User: The target is a histidine phosphatase family protein from the Parcubacteria group: MSAIKKLFIMRHAESLEDIDKTAYERIADEDMPLTDFGKEQAVRFGQQFANEIGRSENLRVLLSPSKRVLETAQLVVSGVPKRVRWSLITDNLISKQNWGDVTVHNRAEIEKERYRIGVLRYHFPGGESGSEMLFRFDLFAKKLEQEITGGVVENFLVITHGFEFRVLLKSLLGWTEEYFESLAHPLHCEMKRVAYDNDSFLLLDEIRIYDQSGNPNFVQRQKNS

The starting design is a 63-residue minibinder: MKRKLTKEESEELKKQFDDFHEAYKNGEVSQEEYKDFEEKMDNLFFKYEFDDELFEKVDYLFG

Structure prediction before any mutation:
Amino acid sequence: MSAIKKLFIMRHAESLEDIDKTAYERIADEDMPLTDFGKEQAVRFGQQFANEIGRSENLRVLLSPSKRVLETAQLVVSGVPKRVRWSLITDNLISKQNWGDVTVHNRAEIEKERYRIGVLRYHFPGGESGSEMLFRFDLFAKKLEQEITGGVVENFLVITHGFEFRVLLKSLLGWTEEYFESLAHPLHCEMKRVAYDNDSFLLLDEIRIYDQSGNPNFVQRQKNS
Amino acid sequence: MKRKLTKEESEELKKQFDDFHEAYKNGEVSQEEYKDFEEKMDNLFFKYEFDDELFEKVDYLFG
Repeated sequence: MSAIKKLFIMRHAESLEDIDKTAYERIADEDMPLTDFGKEQAVRFGQQFANEIGRSENLRVLLSPSKRVLETAQLVVSGVPKRVRWSLITDNLISKQNWGDVTVHNRAEIEKERYRIGVLRYHFPGGESGSEMLFRFDLFAKKLEQEITGGVVENFLVITHGFEFRVLLKSLLGWTEEYFESLAHPLHCEMKRVAYDNDSFLLLDEIRIYDQSGNPNFVQRQKNS
Repeated sequence: MKRKLTKEESEELKKQFDDFHEAYKNGEVSQEEYKDFEEKMDNLFFKYEFDDELFEKVDYLFG
């Protein structure tokens, strides 16, 4: 019988495009750096995250292959105790959705249409559809389950982006599209704890949702099996 | 459907955003204040339809 494995899902820290959309005119999305404020967020998170590992001696960090995600990860692991052996591994399956032809000039128009159609159904012109994204996140969830059950690593930290954080949770927990649409946007460096136990993933934290009028609610904390 | 903000409501939120952004640029925003502002704007975004200018100001928080 395997020990209970810990999985942590996280959004990267504040990055340049979060405060200055015109950065896209000079910097490719994958090369966007953290802001100084974002670096502080990541360091502060790393200090707190060290407590989540407890006495465990191993950690695998799985990353969207973006500079802002790598920088977040590097700062987070700098707070982890030296006894912990960790690795940083990029995985394209959890990369940011490809927005294709979106620019700072057409973004608002495209986003209005995307919300009208449904964010999981919309296909960015020149980019990736919601269905294509869901497929690769489902593949990642299966791959992660195999790594959790097939090895000795006890702790997994997955770092990705805001929309992708919610998609990953949907894939891991089997949430419907309707429930997904009710999820609040994660804050920078927000983390959710997920256990793998009894052949399924279990969310250990509350998550904020909205009803159709935009009134916030909390889903009750899921109980351990 | 979301209710549209009135002109007065929209102008007030634009001012609040601009005041927050100025404080941020001056290094006057704590981590806790940042989180509170992110959550506030997210709550309002779910509840109301923003005009284009306000949407463009706030959109960067939702990356």

What is the site like?

Expert: It is rich in charged residues, including the target's E14, R44, R107 and R208, with nonpolar surface at F37, L187, Y115 and Y210. The binder meets it mainly through its second and third helices. All structures and effects here come from structure prediction rather than measurement, so real binding may differ.

User: What does D to S at position 42 do?

Expert: Binder D42, in helix 2, forms a salt bridge with target R208 and a hydrogen bond with target Y210. The mutation is predicted to weaken binding. The variant cannot be placed reliably, so its contacts are unknown, though the starting design may depend on links that a short, uncharged serine cannot keep.

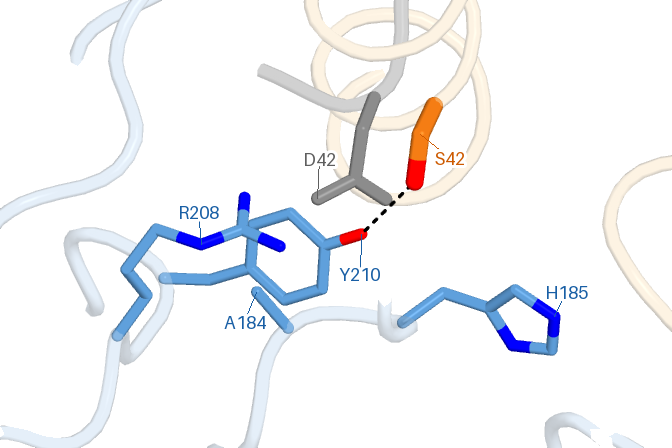
D to S at position 42, with the old side chain gray, the new one orange, and target residues including R208 and Y210 blue. Here and below, any dashes link polar atoms that lie close in one sampled model; the text counts only contacts that most of the models share.

User: And D to K at position 59?

Expert: In helix 3, D59 pairs with target R107 while lying near the like-charged target E111. Lysine is predicted to be harmful. No dependable arrangement emerges; plausibly, a positive charge facing R107 costs more than it gains near E111.

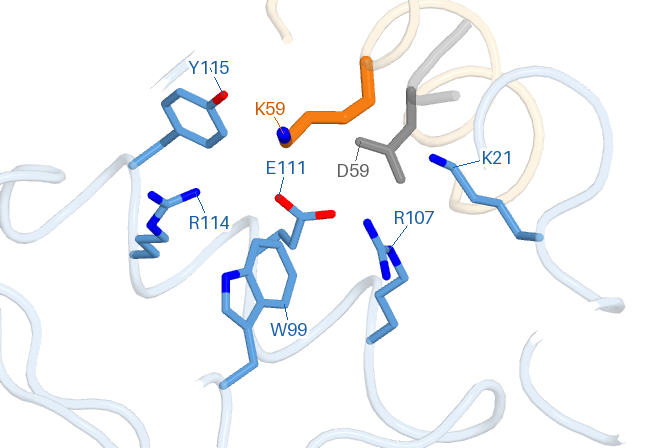
D to K at position 59, with target R107, E111 and R114.

User: What about D to Q at position 42?

Expert: This again replaces the aspartate linked to target R208 and Y210, and is predicted to bind worse. Its placement is uncertain, but a longer neutral side chain seems no better a substitute than serine in this design.

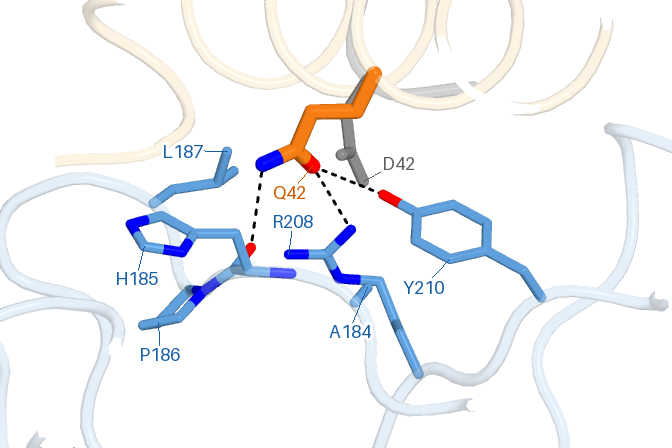
D to Q at position 42, near target H185, R208 and Y210.

User: How does D to I at position 59 fare?

Expert: The aspartate between target R107 and E111 gives way to a hydrophobic residue, which is predicted to be deleterious. The complex is too uncertain to read. Both lysine and isoleucine remove the repulsion with E111, suggesting that the salt bridge to R107 matters more. The start remains the running best.

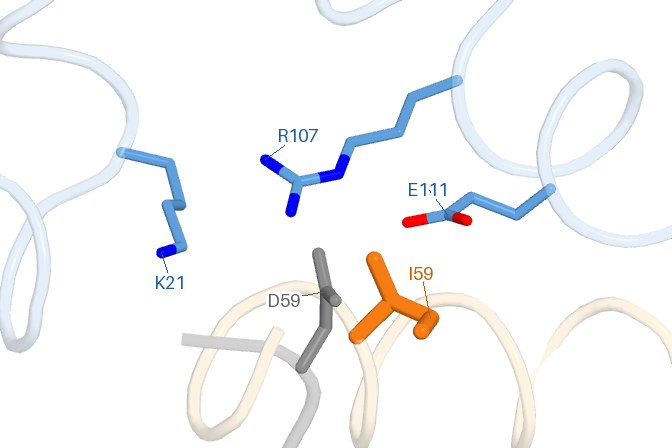
D to I at position 59, with target K21, R107 and E111.

User: What happens with F to Y at position 46?

Expert: F46, in helix 2, rests against target A184 and Y210. Tyrosine is predicted to strengthen binding, and this variant becomes the running best. The ring stays on Y210, while binder D42 gains a hydrogen bond to the backbone of target H185 and binder N43 loses its bonds to target R208 and Y210. The benefit may come from this local resettling, since the added hydroxyl has no evident partner.

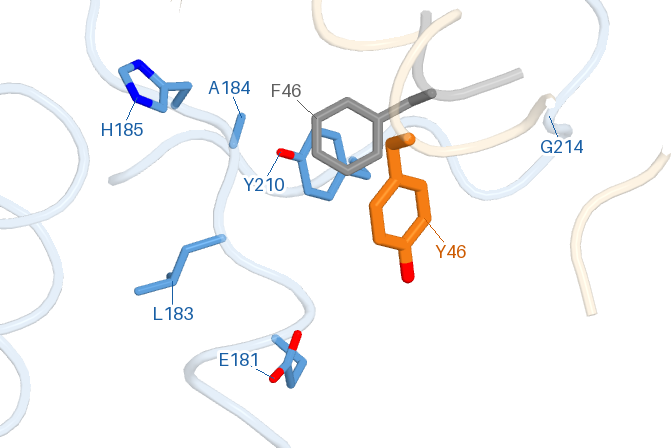
F to Y at position 46, with target A184, H185 and Y210.

User: And Y to V at position 46?

Expert: Y46 lies against target Y210. With valine, the design is predicted to bind far worse. It has no trustworthy placement, perhaps because a small branched side chain cannot cover the surface that a ring reaches.

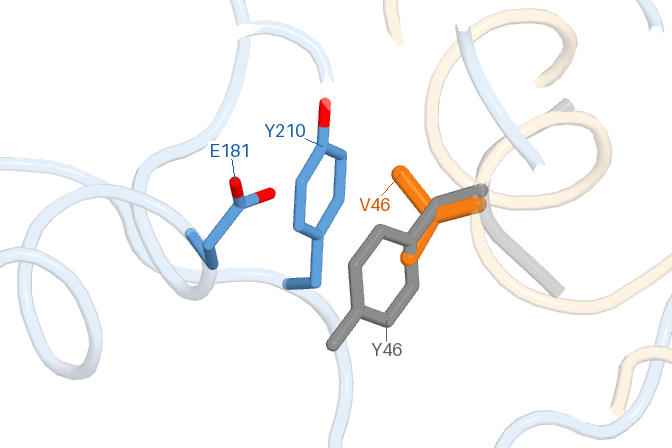
Y to V at position 46, overlaid on the earlier design's pose, with target E181 and Y210.

User: What does Y to H at position 24 do?

Expert: The binder's Y24, in helix 1, hydrogen bonds to target E14 and sits against target E14, I19 and F37. Histidine is predicted to be beneficial and is carried forward. It keeps the E14 bond and the F37 contact, and binder E38 now also presses against target H188. A smaller polar ring may let the helices settle more comfortably.

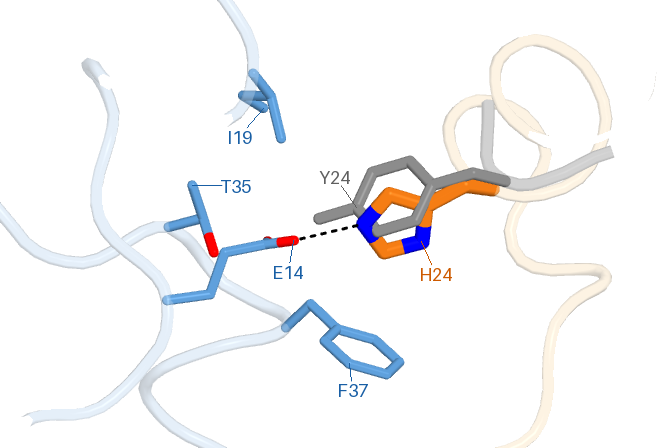
Y to H at position 24, with target E14, I19 and F37.

User: How about E to T at position 38?

Expert: E38, in helix 2, forms a salt bridge with target R11, touches target L187 and H188, and hydrogen bonds to the backbone and side chain of H188. Threonine is predicted to be neutral, so E38 stays. T38 keeps only the L187 contact, and binder Y34 leaves target E14. New hydrogen bonds, from binder D42 to target H185 and binder K47 to the backbone of target G214, may compensate.

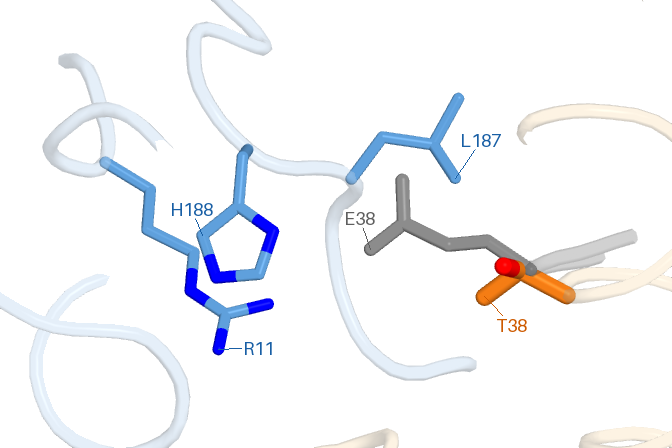
E to T at position 38, with target R11, L187 and H188.

User: And E to F at position 12?

Expert: E12, in helix 1, leans on target F218. The mutation is predicted to weaken binding. Phenylalanine finds no lasting partner, binder E39 loses its salt bridge to target R208, and binder E38 sits less snugly on target H188. A nearby aromatic residue apparently does not ensure that two rings will meet.

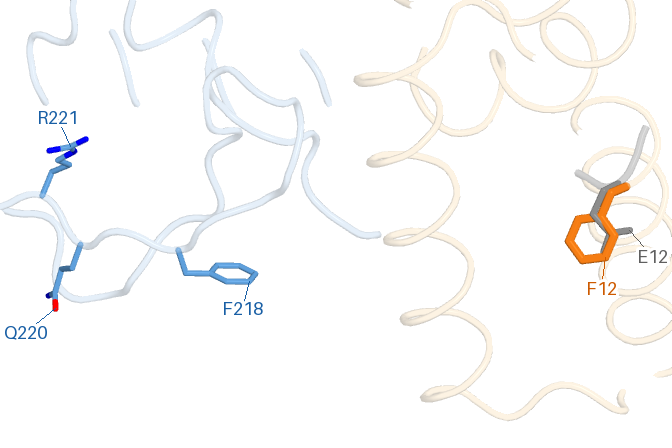
E to F at position 12, with target F218, Q220 and R221.

User: What about L to N at position 61?

Expert: L61, in helix 3, hydrogen bonds to target R11 through its backbone. Asparagine is predicted to be harmful. It only grazes target R11, D18 and H188, the binder shifts, and binder Y48 leaves target P216. Asparagine's low helix propensity might unsettle this end of the helix.

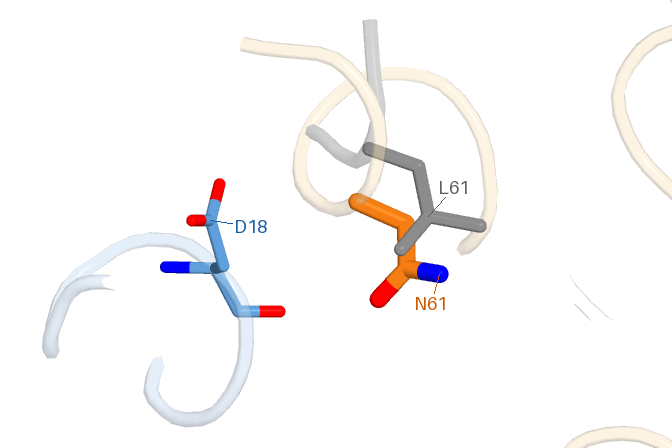
L to N at position 61, beside target D18.

User: What does E to A at position 11 do?

Expert: E11, in helix 1, has no sustained contact with the target. Alanine is predicted to be harmless but is not kept. It makes no steady contact either, which probably explains the indifference.

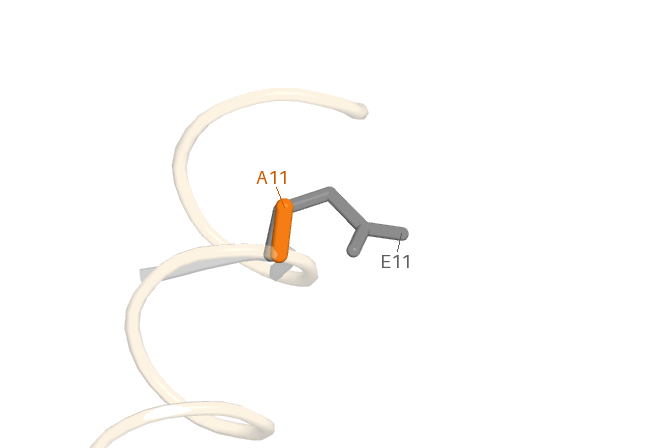
E to A at position 11, with no target residue near enough to draw.

User: And V to Y at position 29?

Expert: V29, in the loop between the first two helices, just brushes target F37. This mutation is predicted to be strongly deleterious. Tyrosine engages F37 no better, while binder E38 loses its salt bridge to target R11 and its packing and backbone bond with target H188. The bulky ring may disturb the loop and misalign helix 2.

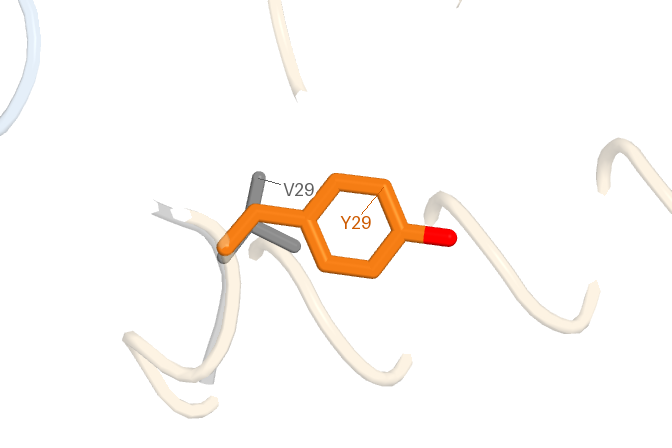
V to Y at position 29, with no target residue within drawing range.

User: How does L to H at position 61 fare?

Expert: This replaces the leucine whose backbone bonds to target R11. Histidine is predicted to be neutral, and L61 stays. Like asparagine, it skims target R11, D18 and H188 as the binder shifts. Binder Q31 gains contact with target E40 and binder D59 with target E111, while binder D42 loses packing against target Y210. These trades may balance, though the contacts at 61 itself do not explain why histidine and asparagine differ.

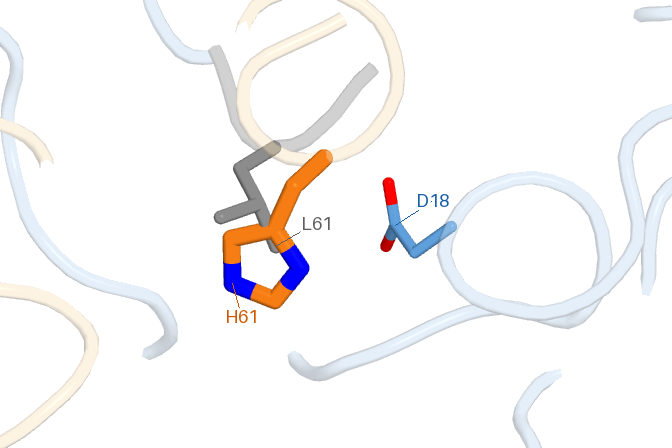
L to H at position 61, beside target D18.

User: What about E to N at position 12?

Expert: E12 touches target F218. With asparagine, binding is predicted to be about the same, and the running best stands. N12 only brushes target N217, so the F218 contact looks dispensable, and a polar residue may simply suit this spot better than phenylalanine.

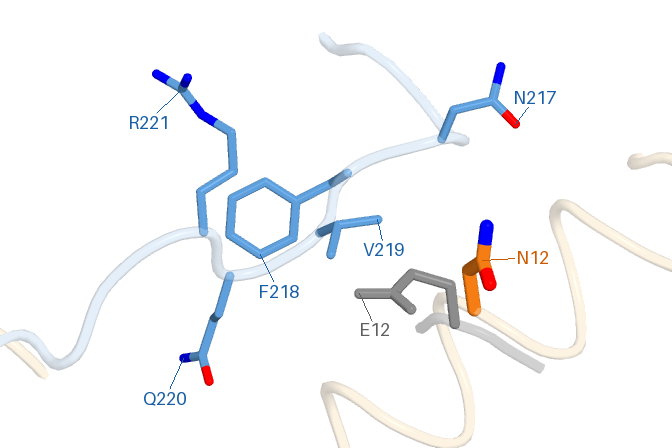
E to N at position 12, with target N217 and F218.

User: And Q to I at position 31?

Expert: Q31, early in helix 2, lies against target F37, Q41 and R44. Isoleucine is predicted to be helpful and joins the running best. It keeps those neighbors and adds target E40. The binder shifts, its E32 forming a salt bridge with target R44 and its N43 engaging target Y210, although its Y48 leaves target P216. Isoleucine probably suits the F37 ring and the nonpolar stems of the surrounding side chains.

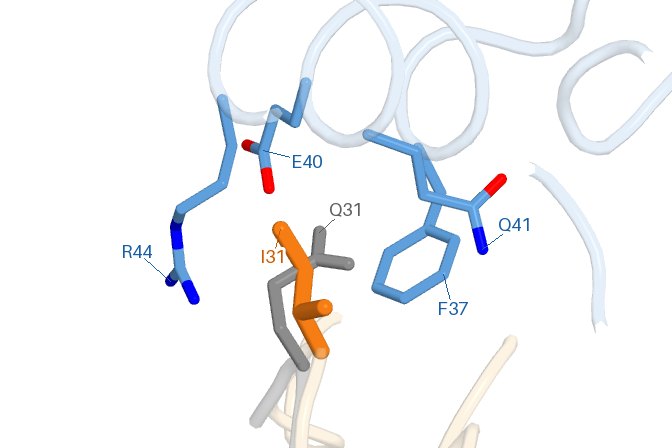
Q to I at position 31, with target F37, E40, Q41 and R44.

User: What does Y to F at position 46 do now?

Expert: Y46 now contacts target Y210 and G214. The reversal is predicted to be neutral, so tyrosine stays. Phenylalanine touches the same residues, though binder E38 loses its salt bridge to target R11. The ring seems to be what matters, with the hydroxyl's earlier advantage depending on the rest of the design.

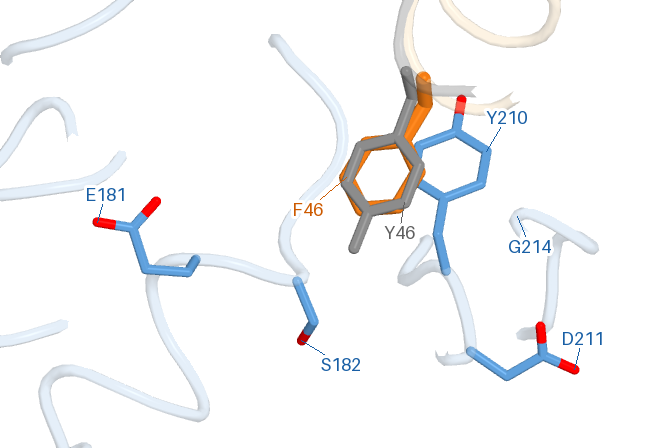
Y to F at position 46, with target Y210 and G214.

User: How about D to A at position 42?

Expert: D42 now sits against target H185 and Y210, hydrogen bonding to Y210 and the H185 backbone. Alanine is predicted to be harmless, though it is not carried forward. It makes only glancing contact with target R208 and Y210. Some contacts elsewhere lapse, but binder E39, N43 and Y46 gain contacts with target L187, P216 and R166, respectively. This design may compensate better than the start does, or alanine may suit the helix better than serine and glutamine; the variants do not separate these explanations.

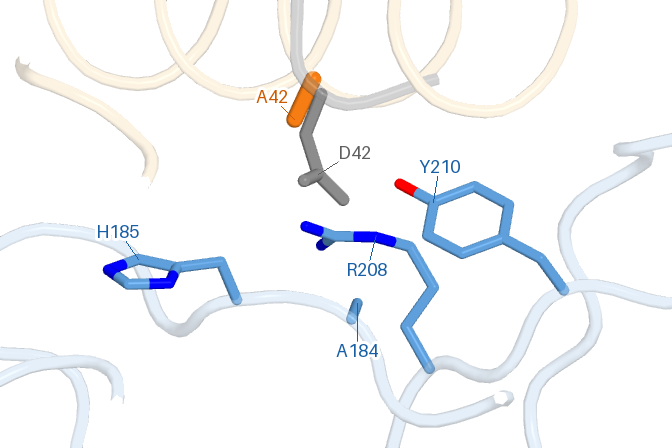
D to A at position 42, with target H185, R208 and Y210.

User: And F to L at position 62?

Expert: F62, at the end of helix 3, rests on target H185. The leucine variant is predicted to bind better and becomes the running best. Its backbone hydrogen bonds to target R11 and H185. Binder E56 gains a salt bridge to target K21, and binder D59 and Y60 add contacts with target R107, while contacts with target A108, D18 and K96 are lost from binder E56, Y60 and G63. The smaller side chain may let the backbone approach more closely.

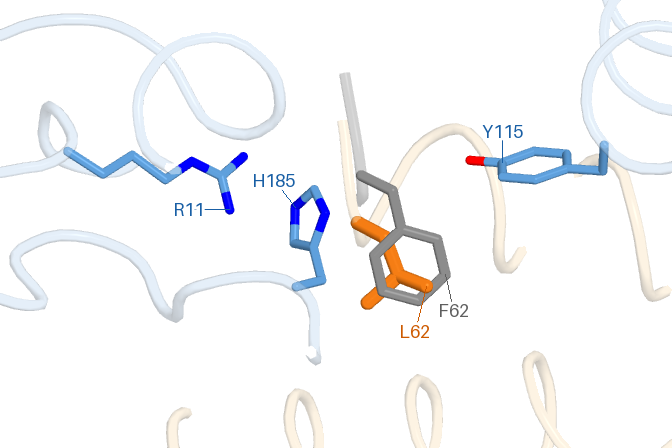
F to L at position 62, with target R11, Y115 and H185.

User: Which design is best overall?

Expert: It combines H24, I31, Y46 and L62, and is predicted to bind far better than the start, with a confidently modelled interface: MKRKLTKEESEELKKQFDDFHEAHKNGEVSIEEYKDFEEKMDNLFYKYEFDDELFEKVDYLLG

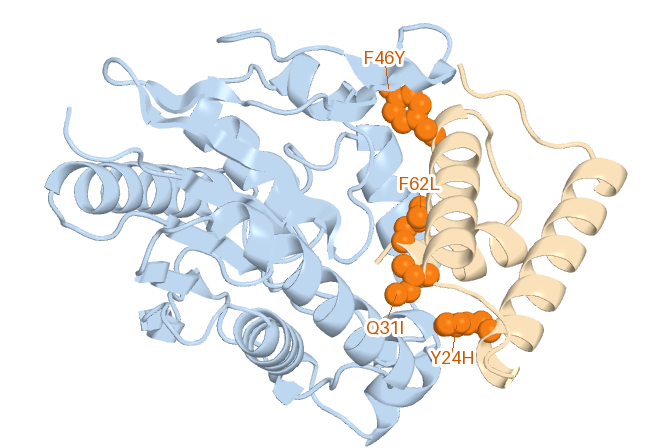
The final complex, with the target pale blue, the binder pale orange, and side chains that differ from the start as orange spheres.

User: What does this target want from a binder?

Expert: The predictions favor an aromatic ring at binder position 46 against target Y210, isoleucine at 31 beside target F37, histidine at 24 for target E14, and leucine at 62, whose backbone reaches target R11 and H185. They also favor aspartate at 59 facing target R107. The binder's acidic E38, E39 and D42 line the surface around target H188, R208 and Y210, although threonine at 38 and alanine at 42 are each tolerated in one background.

In the designs where they appear, the predictions disfavor valine at 46 and a bulky tyrosine at loop position 29 most strongly. They also argue against lysine or isoleucine at 59, serine or glutamine at 42, phenylalanine at 12 and asparagine at 61.